The target is a PilN domain-containing protein from the Pseudomonas syringae group. Its binding site spans a helix, the loop that follows and a neighboring strand. The binder is a helical minibinder of 63 residues.

Target sequence: IIQDLQGNRPIIGRVFDQLVRTLPEGVYFTDVKMLDNVIAINGMAESNNRVSDLMRNLEASDWLEGPILNEVKASPAPDQTNAFQLTVRQTQPA

Starting binder sequence: SREAERLRAAVLENLRDEPEIAASQEREFDRLRAIGRRDPRESRHTLGSMMILFELFLRLAAQ

In silico complex, binder last:
Amino acid sequence: IIQDLQGNRPIIGRVFDQLVRTLPEGVYFTDVKMLDNVIAINGMAESNNRVSDLMRNLEASDWLEGPILNEVKASPAPDQTNAFQLTVRQTQPA
Amino acid sequence: SREAERLRAAVLENLRDEPEIAASQEREFDRLRAIGRRDPRESRHTLGSMMILFELFLRLAAQ
């Protein structure tokens, strides 16, 4: 049997799991890109409170760090949908 | 949709050696589907988000 350091190698699965787990009700993604350890997310949210929920979830993850909300833009019509753009970095727990 | 299910199946196959993550994803998928059941627009948005994340995962896993 092989019990070795490679058992912790696939952090890709952990980051993917954390991105799914951080998605709260009332938020959806329209684009997600990853370059190196930076993840850029574009999406829509029902309200700024829902964007804040997402930001708190990202901050709580052991596999993500430093979320920055770069833009929030209200829809032209008087509805509750806001477009947002954020970045967050991949990390590993100590 | 059929495309979403194909992507999900490919994701789960790529997680065959990570049963903790696979189990977590089944729970999260159920949570997101429950959110989408109350509103058809929310269902499409939730499915879209999942497909984006499935595609990202599969692209990164292929490297």

All structures and binding changes here come from computer modelling rather than measurement. Every substitution is made in the binder, and each round is compared with the best design so far.

## Round 1

Should N14Q with P40A be considered a gain-of-binding variant?

Yes, it is predicted to gain binding. In binder helix 1, N14 has no steady target contact, whereas Q14 hydrogen-bonds to target R9 through both backbone and side chain. Position 40, in helix 3, has no lasting contact before or after. Neither substitution can take sole credit, and both carry forward.

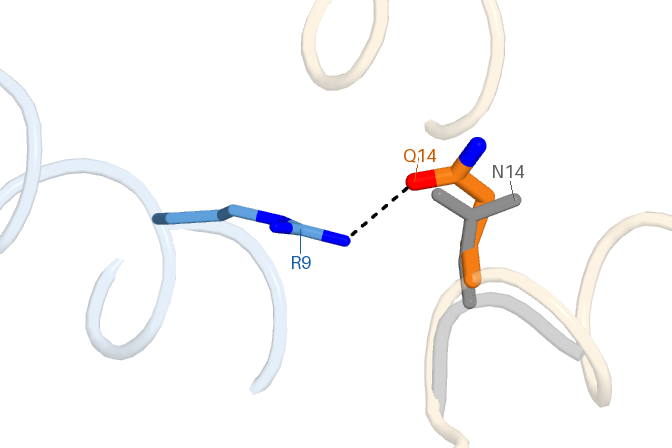
N14Q beside target R9, with the old side chain gray, the new one orange and target residues blue. Throughout, dashed lines are the polar contacts of just the one model drawn; the text counts only contacts that most of the models share.

## Round 2

Would you expect L53F with L56Y to loosen the binder's hold?

Yes, the modelled hold loosens greatly. In helix 3, L53 nestles among hydrophobic target residues F16, L19, V20, F29 and V32, while L56 rests on V32. F53 additionally reaches target L23, and Y56 reaches K33 and M34. Despite the added contacts, the rings may crowd the interface.

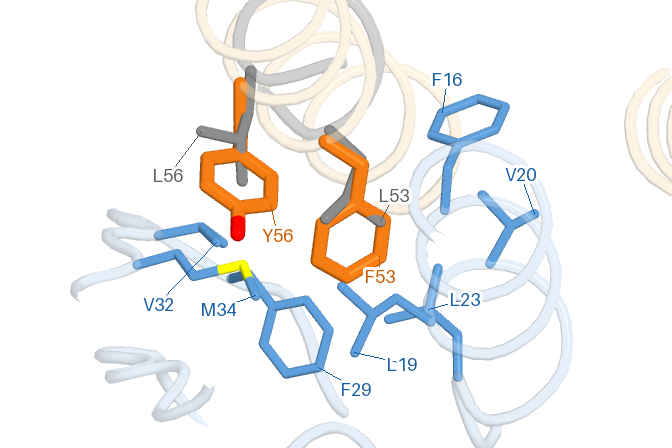
L53F and L56Y with target F16, L19, V20, L23, F29, V32 and M34.

## Round 3

Does L53K weaken or strengthen the binder's grip?

It sharply weakens the predicted grip. The leucine's snug packing gives way to a complex that cannot be modelled reliably, probably because burying a charge among nonpolar side chains is costly.

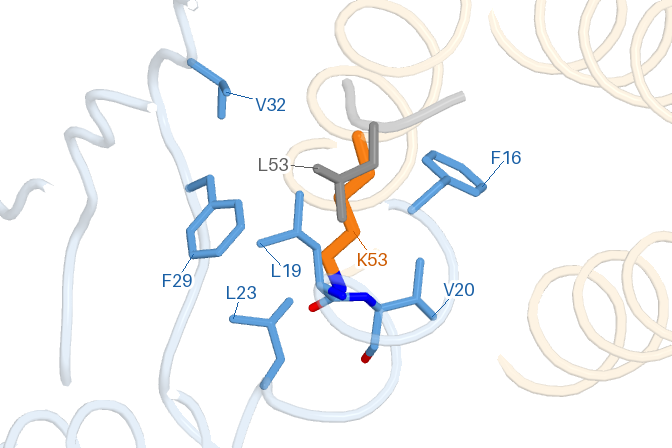
L53K with target F16, L19, V20, L23, F29 and V32.

## Round 4

What do E20Q and Q25I do to binding?

They greatly weaken predicted binding. In helix 2, E20 forms a salt bridge with target R14, which neutral Q20 only grazes. Q25 lies against target F16 and V20 and hydrogen-bonds to D17, while I25 merely leans on D17. Binder R38 also loses its salt bridge to target E25. Any of these losses could contribute.

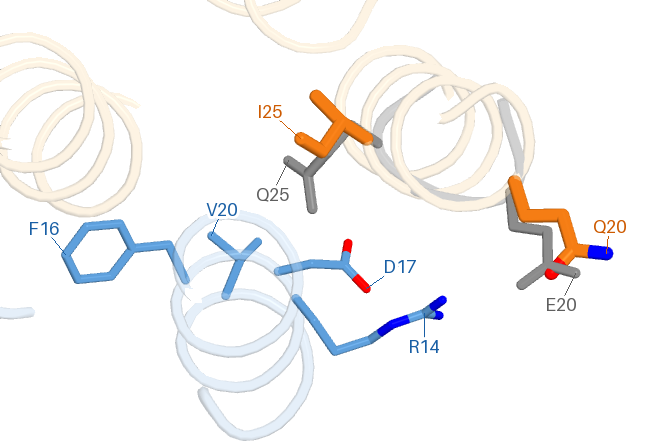
Q25I and E20Q with target R14, F16, D17 and V20.

## Round 5

Imagine the best design so far with only V11A added. How would its affinity compare?

Predicted affinity is roughly unchanged. V11, in helix 1, touches target F16, and the shorter alanine loses that contact. Binder E18 also leaves target P10, so both contacts appear dispensable. V11 stays.

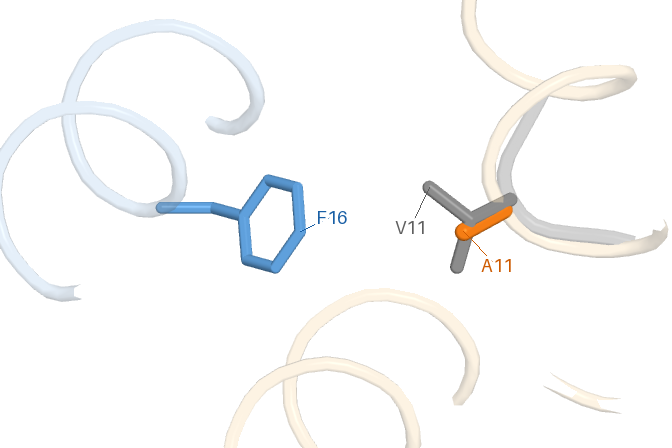
V11A beside target F16.

## Round 6

Is Q25L with T46I a gain-of-binding variant?

No, computed binding falls steeply. L25 touches the same target residues as the glutamine, F16, D17 and V20, but cannot hydrogen-bond to D17. In helix 3, T46 brushes target L23, and I46 has no steady partner. The missing hydrogen bond is a plausible cause, though this pair cannot establish it.

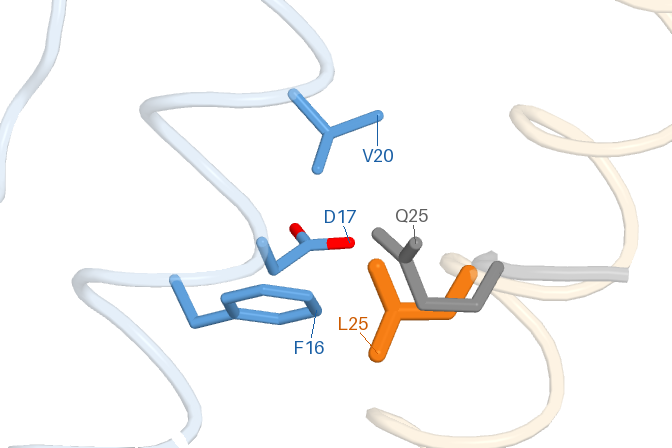
Q25L with target F16, D17 and V20.

## Round 7

Would you expect E18P to loosen the hold?

Yes, the predicted hold is far looser. E18 sits in the loop between helices 1 and 2, against target P10, and the proline variant finds no dependable binding position. Since round 5 sheds the P10 contact harmlessly, proline's rigid backbone is the likelier problem.

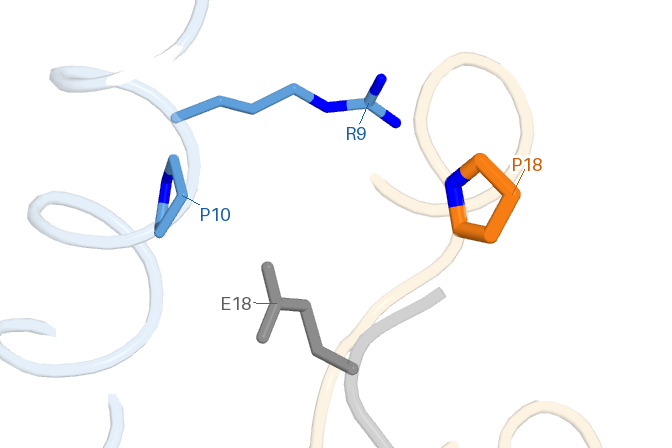
E18P, laid onto the earlier design's pose, with target R9 and P10.

## Round 8

Does Q25L alone weaken or strengthen the grip?

It weakens the modelled grip severely. Leucine keeps the contact with target F16 but loses V20 and the D17 hydrogen bond, and binder I21 also slips off D17. Every replacement tried at position 25 removes that hydrogen bond, suggesting that glutamine's polar tip matters.

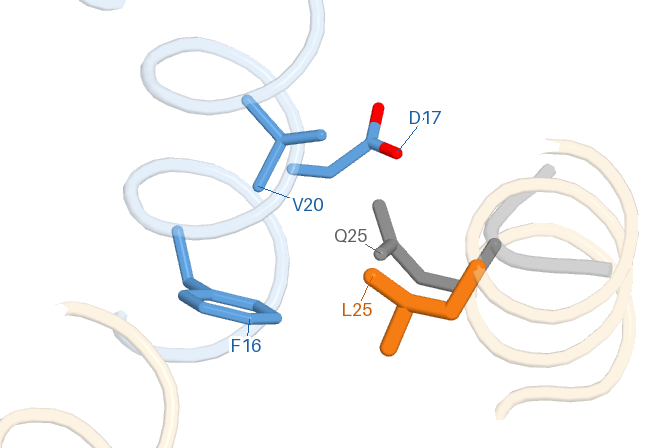
Q25L on its own, with target F16, D17 and V20.

## Round 9

What do E28K and L53I do to binding?

Predicted binding drops by a wide margin. In helix 2, E28 lies against target V20 and R21, but K28 keeps only V20, perhaps repelled by the arginine. I53, branched closer to the backbone than leucine, loses target V32. The salt bridge from binder R38 to target E25 also disappears. Either substitution could be responsible.

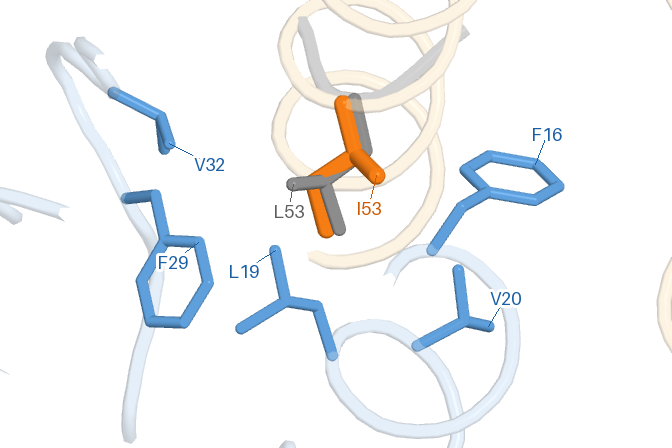
L53I with target F16, L19, V20, F29 and V32.

## Round 10

Imagine a version differing from the best design so far only by L53W. How would its affinity compare?

Predicted affinity is much lower, and no convincing bound arrangement emerges. Tryptophan is hydrophobic but probably too bulky for the hollow that leucine fills between the target's helix and strand.

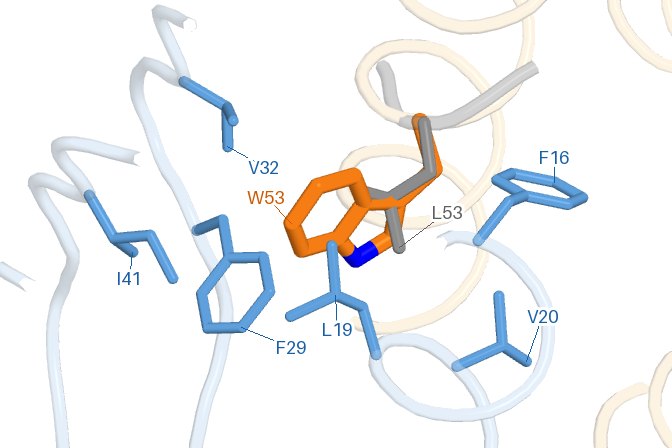
L53W with target F16, L19, V20, F29, V32 and I41.

## Round 11

Should L53E with L56I count as a gain-of-binding variant?

No, it suffers a large predicted loss. Both leucines contact target V32 beforehand, but the variant cannot be placed with confidence. As with lysine, a charge at position 53 likely suits the nonpolar hollow poorly. The effect of L56I cannot be separated out.

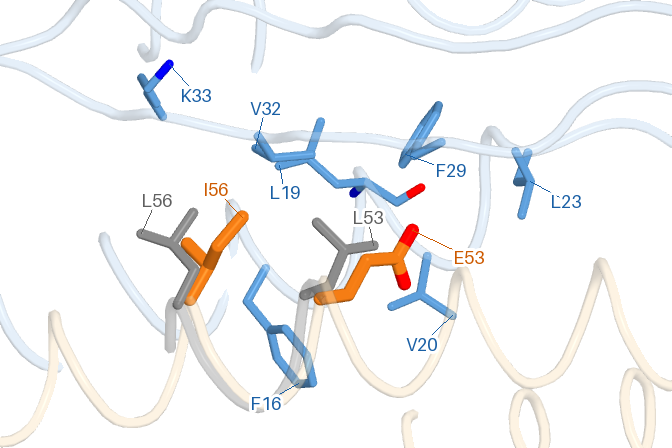
L53E and L56I, laid onto the earlier design's pose, with target F16, L19, V20, L23, F29, V32 and K33.

## Round 12

Would you expect E42S with L56A to loosen the hold?

Yes, the computed hold loosens greatly. In helix 3, E42 touches target E25 and hydrogen-bonds to the G26 backbone, though it lies near the like-charged E46. Serine removes that possible repulsion but also the contacts. A56 still reaches target V32, while binder L53 loses V32 and M50 loses V20. Thinner packing and the lost hydrogen bond may both matter.

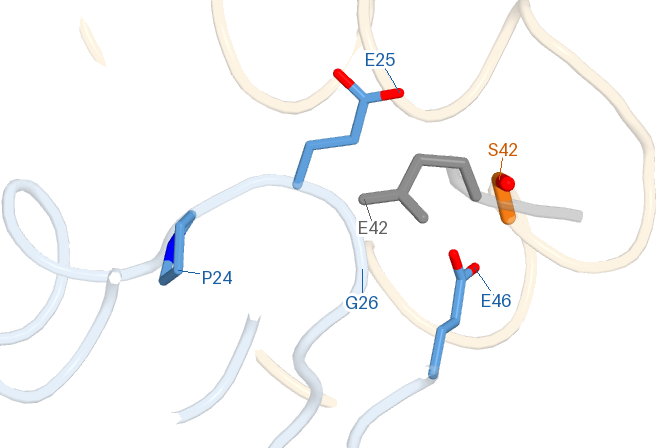
E42S with target P24, E25, G26 and E46.

## Round 13

Do I21Q and F57V weaken or strengthen the grip?

They weaken the predicted grip drastically, leaving no trustworthy pose. I21, in helix 2, covers target G13, R14 and D17, and F57, in helix 3, covers I12, G13 and F16. Making one polar and shrinking the other may undo the packing on the target helix, but their shares are unknown.

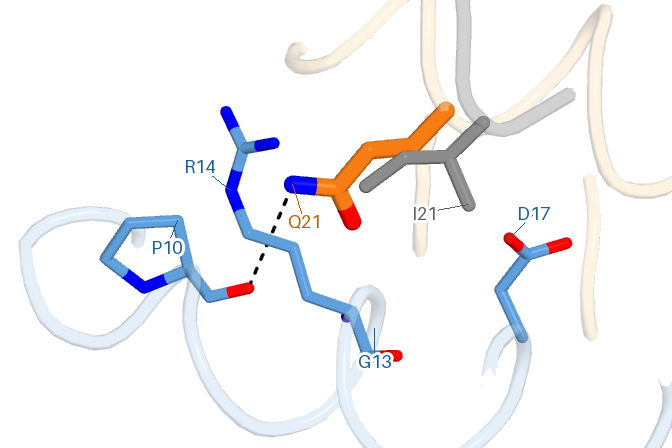
I21Q with target P10, G13, R14 and D17.

## Round 14

What does E28P do to binding?

It greatly weakens predicted binding. The glutamate rests on target V20 and R21, whereas the proline variant has no reliable docked position. Proline cannot donate a backbone hydrogen bond and probably disrupts helix 2.

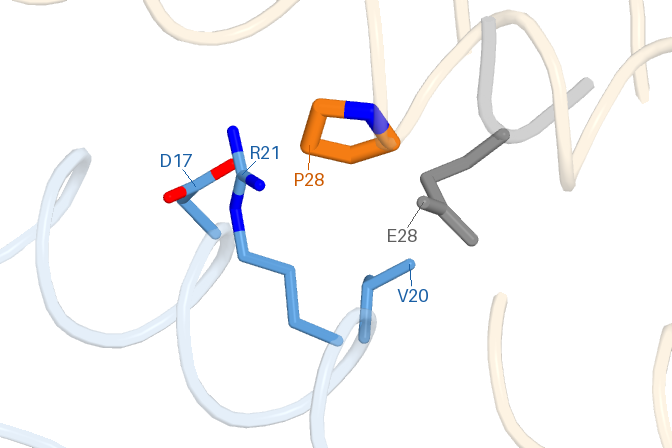
E28P with target D17, V20 and R21.

## Round 15

Imagine the best design so far carrying I21V. How would its affinity compare?

Modelled affinity is comparable. The smaller valine loses target G13 but keeps R14 and D17, so a similar branched, nonpolar side chain appears sufficient. I21 stays.

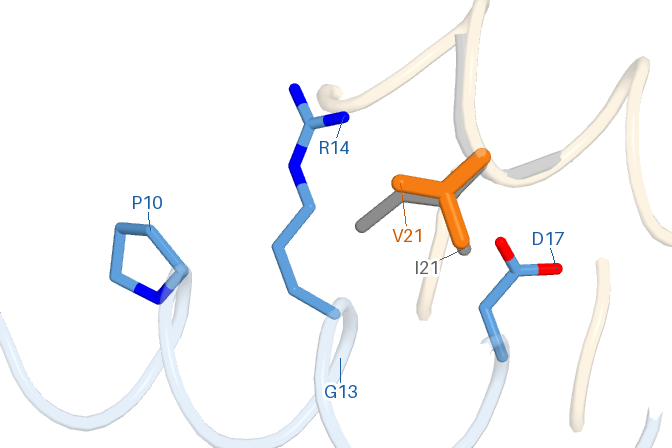
I21V with target P10, G13, R14 and D17.

## Round 16

Should F54Y be considered a gain-of-binding variant?

No, its predicted effect is neutral. Either ring at this helix 3 position lies against target F16, and the added hydroxyl finds no target partner. F54 stays.

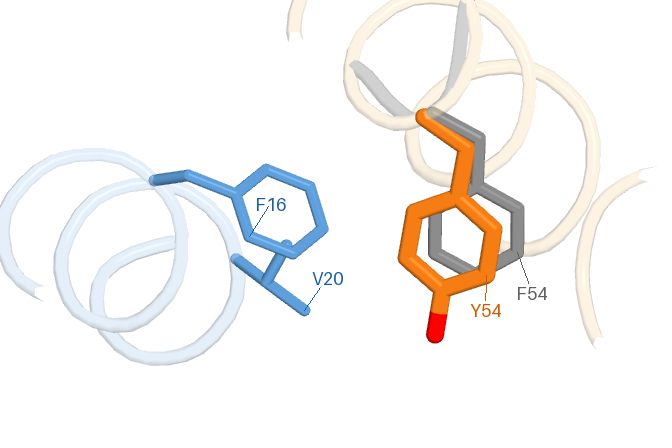
F54Y with target F16 and V20.

## Round 17

Would you expect Q14A to loosen the hold?

No, the predicted hold tightens. Alanine gives up glutamine's side-chain hydrogen bond to target R9 but keeps the backbone one, and binder L56 gains contact with target M34. The contacts do not fully explain the gain. Alanine favors a helix more than glutamine, and glutamine more than asparagine, so a steadier helix 1 may contribute. Q14A carries forward.

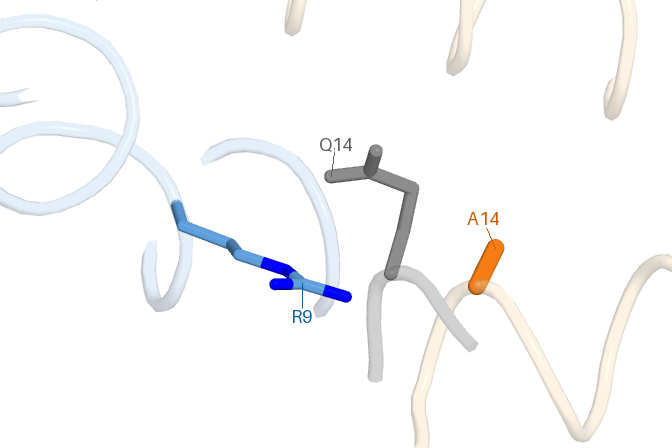
Q14A beside target R9.

## What the predictions favor

The best design overall comes from round 17. It differs from the start by N14A and P40A and is predicted to bind much better, with a confidently modelled interface.

Final binder sequence: SREAERLRAAVLEALRDEPEIAASQEREFDRLRAIGRRDARESRHTLGSMMILFELFLRLAAQ

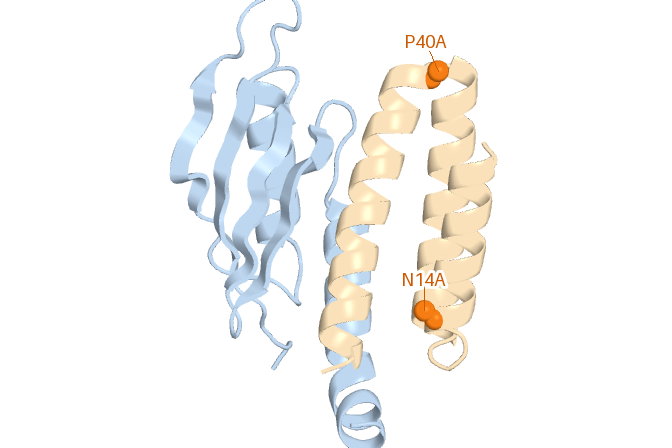
The whole final complex, with the target pale blue, the binder pale orange and side chains that differ from the start as orange spheres.

The predictions favor a closely fitted nonpolar center. Binder L53 fills the hollow formed by target F16, L19, V20, F29 and V32, supported by L56, F57 and L60 along helix 3. Isoleucine or valine suits binder position 21, phenylalanine or tyrosine suits 54, and valine or alanine suits 11.

Around that center, they favor glutamine at binder position 25, hydrogen-bonding to target D17, and alanine at 14, whose backbone meets target R9. The best design also pairs binder E20 with target R14, R38 with target E25, and E42 with the target G26 backbone, although none is tested alone.

The predictions argue against charge or a bulky ring at binder position 53, a purely hydrophobic side chain at 25, and proline at 18 or 28.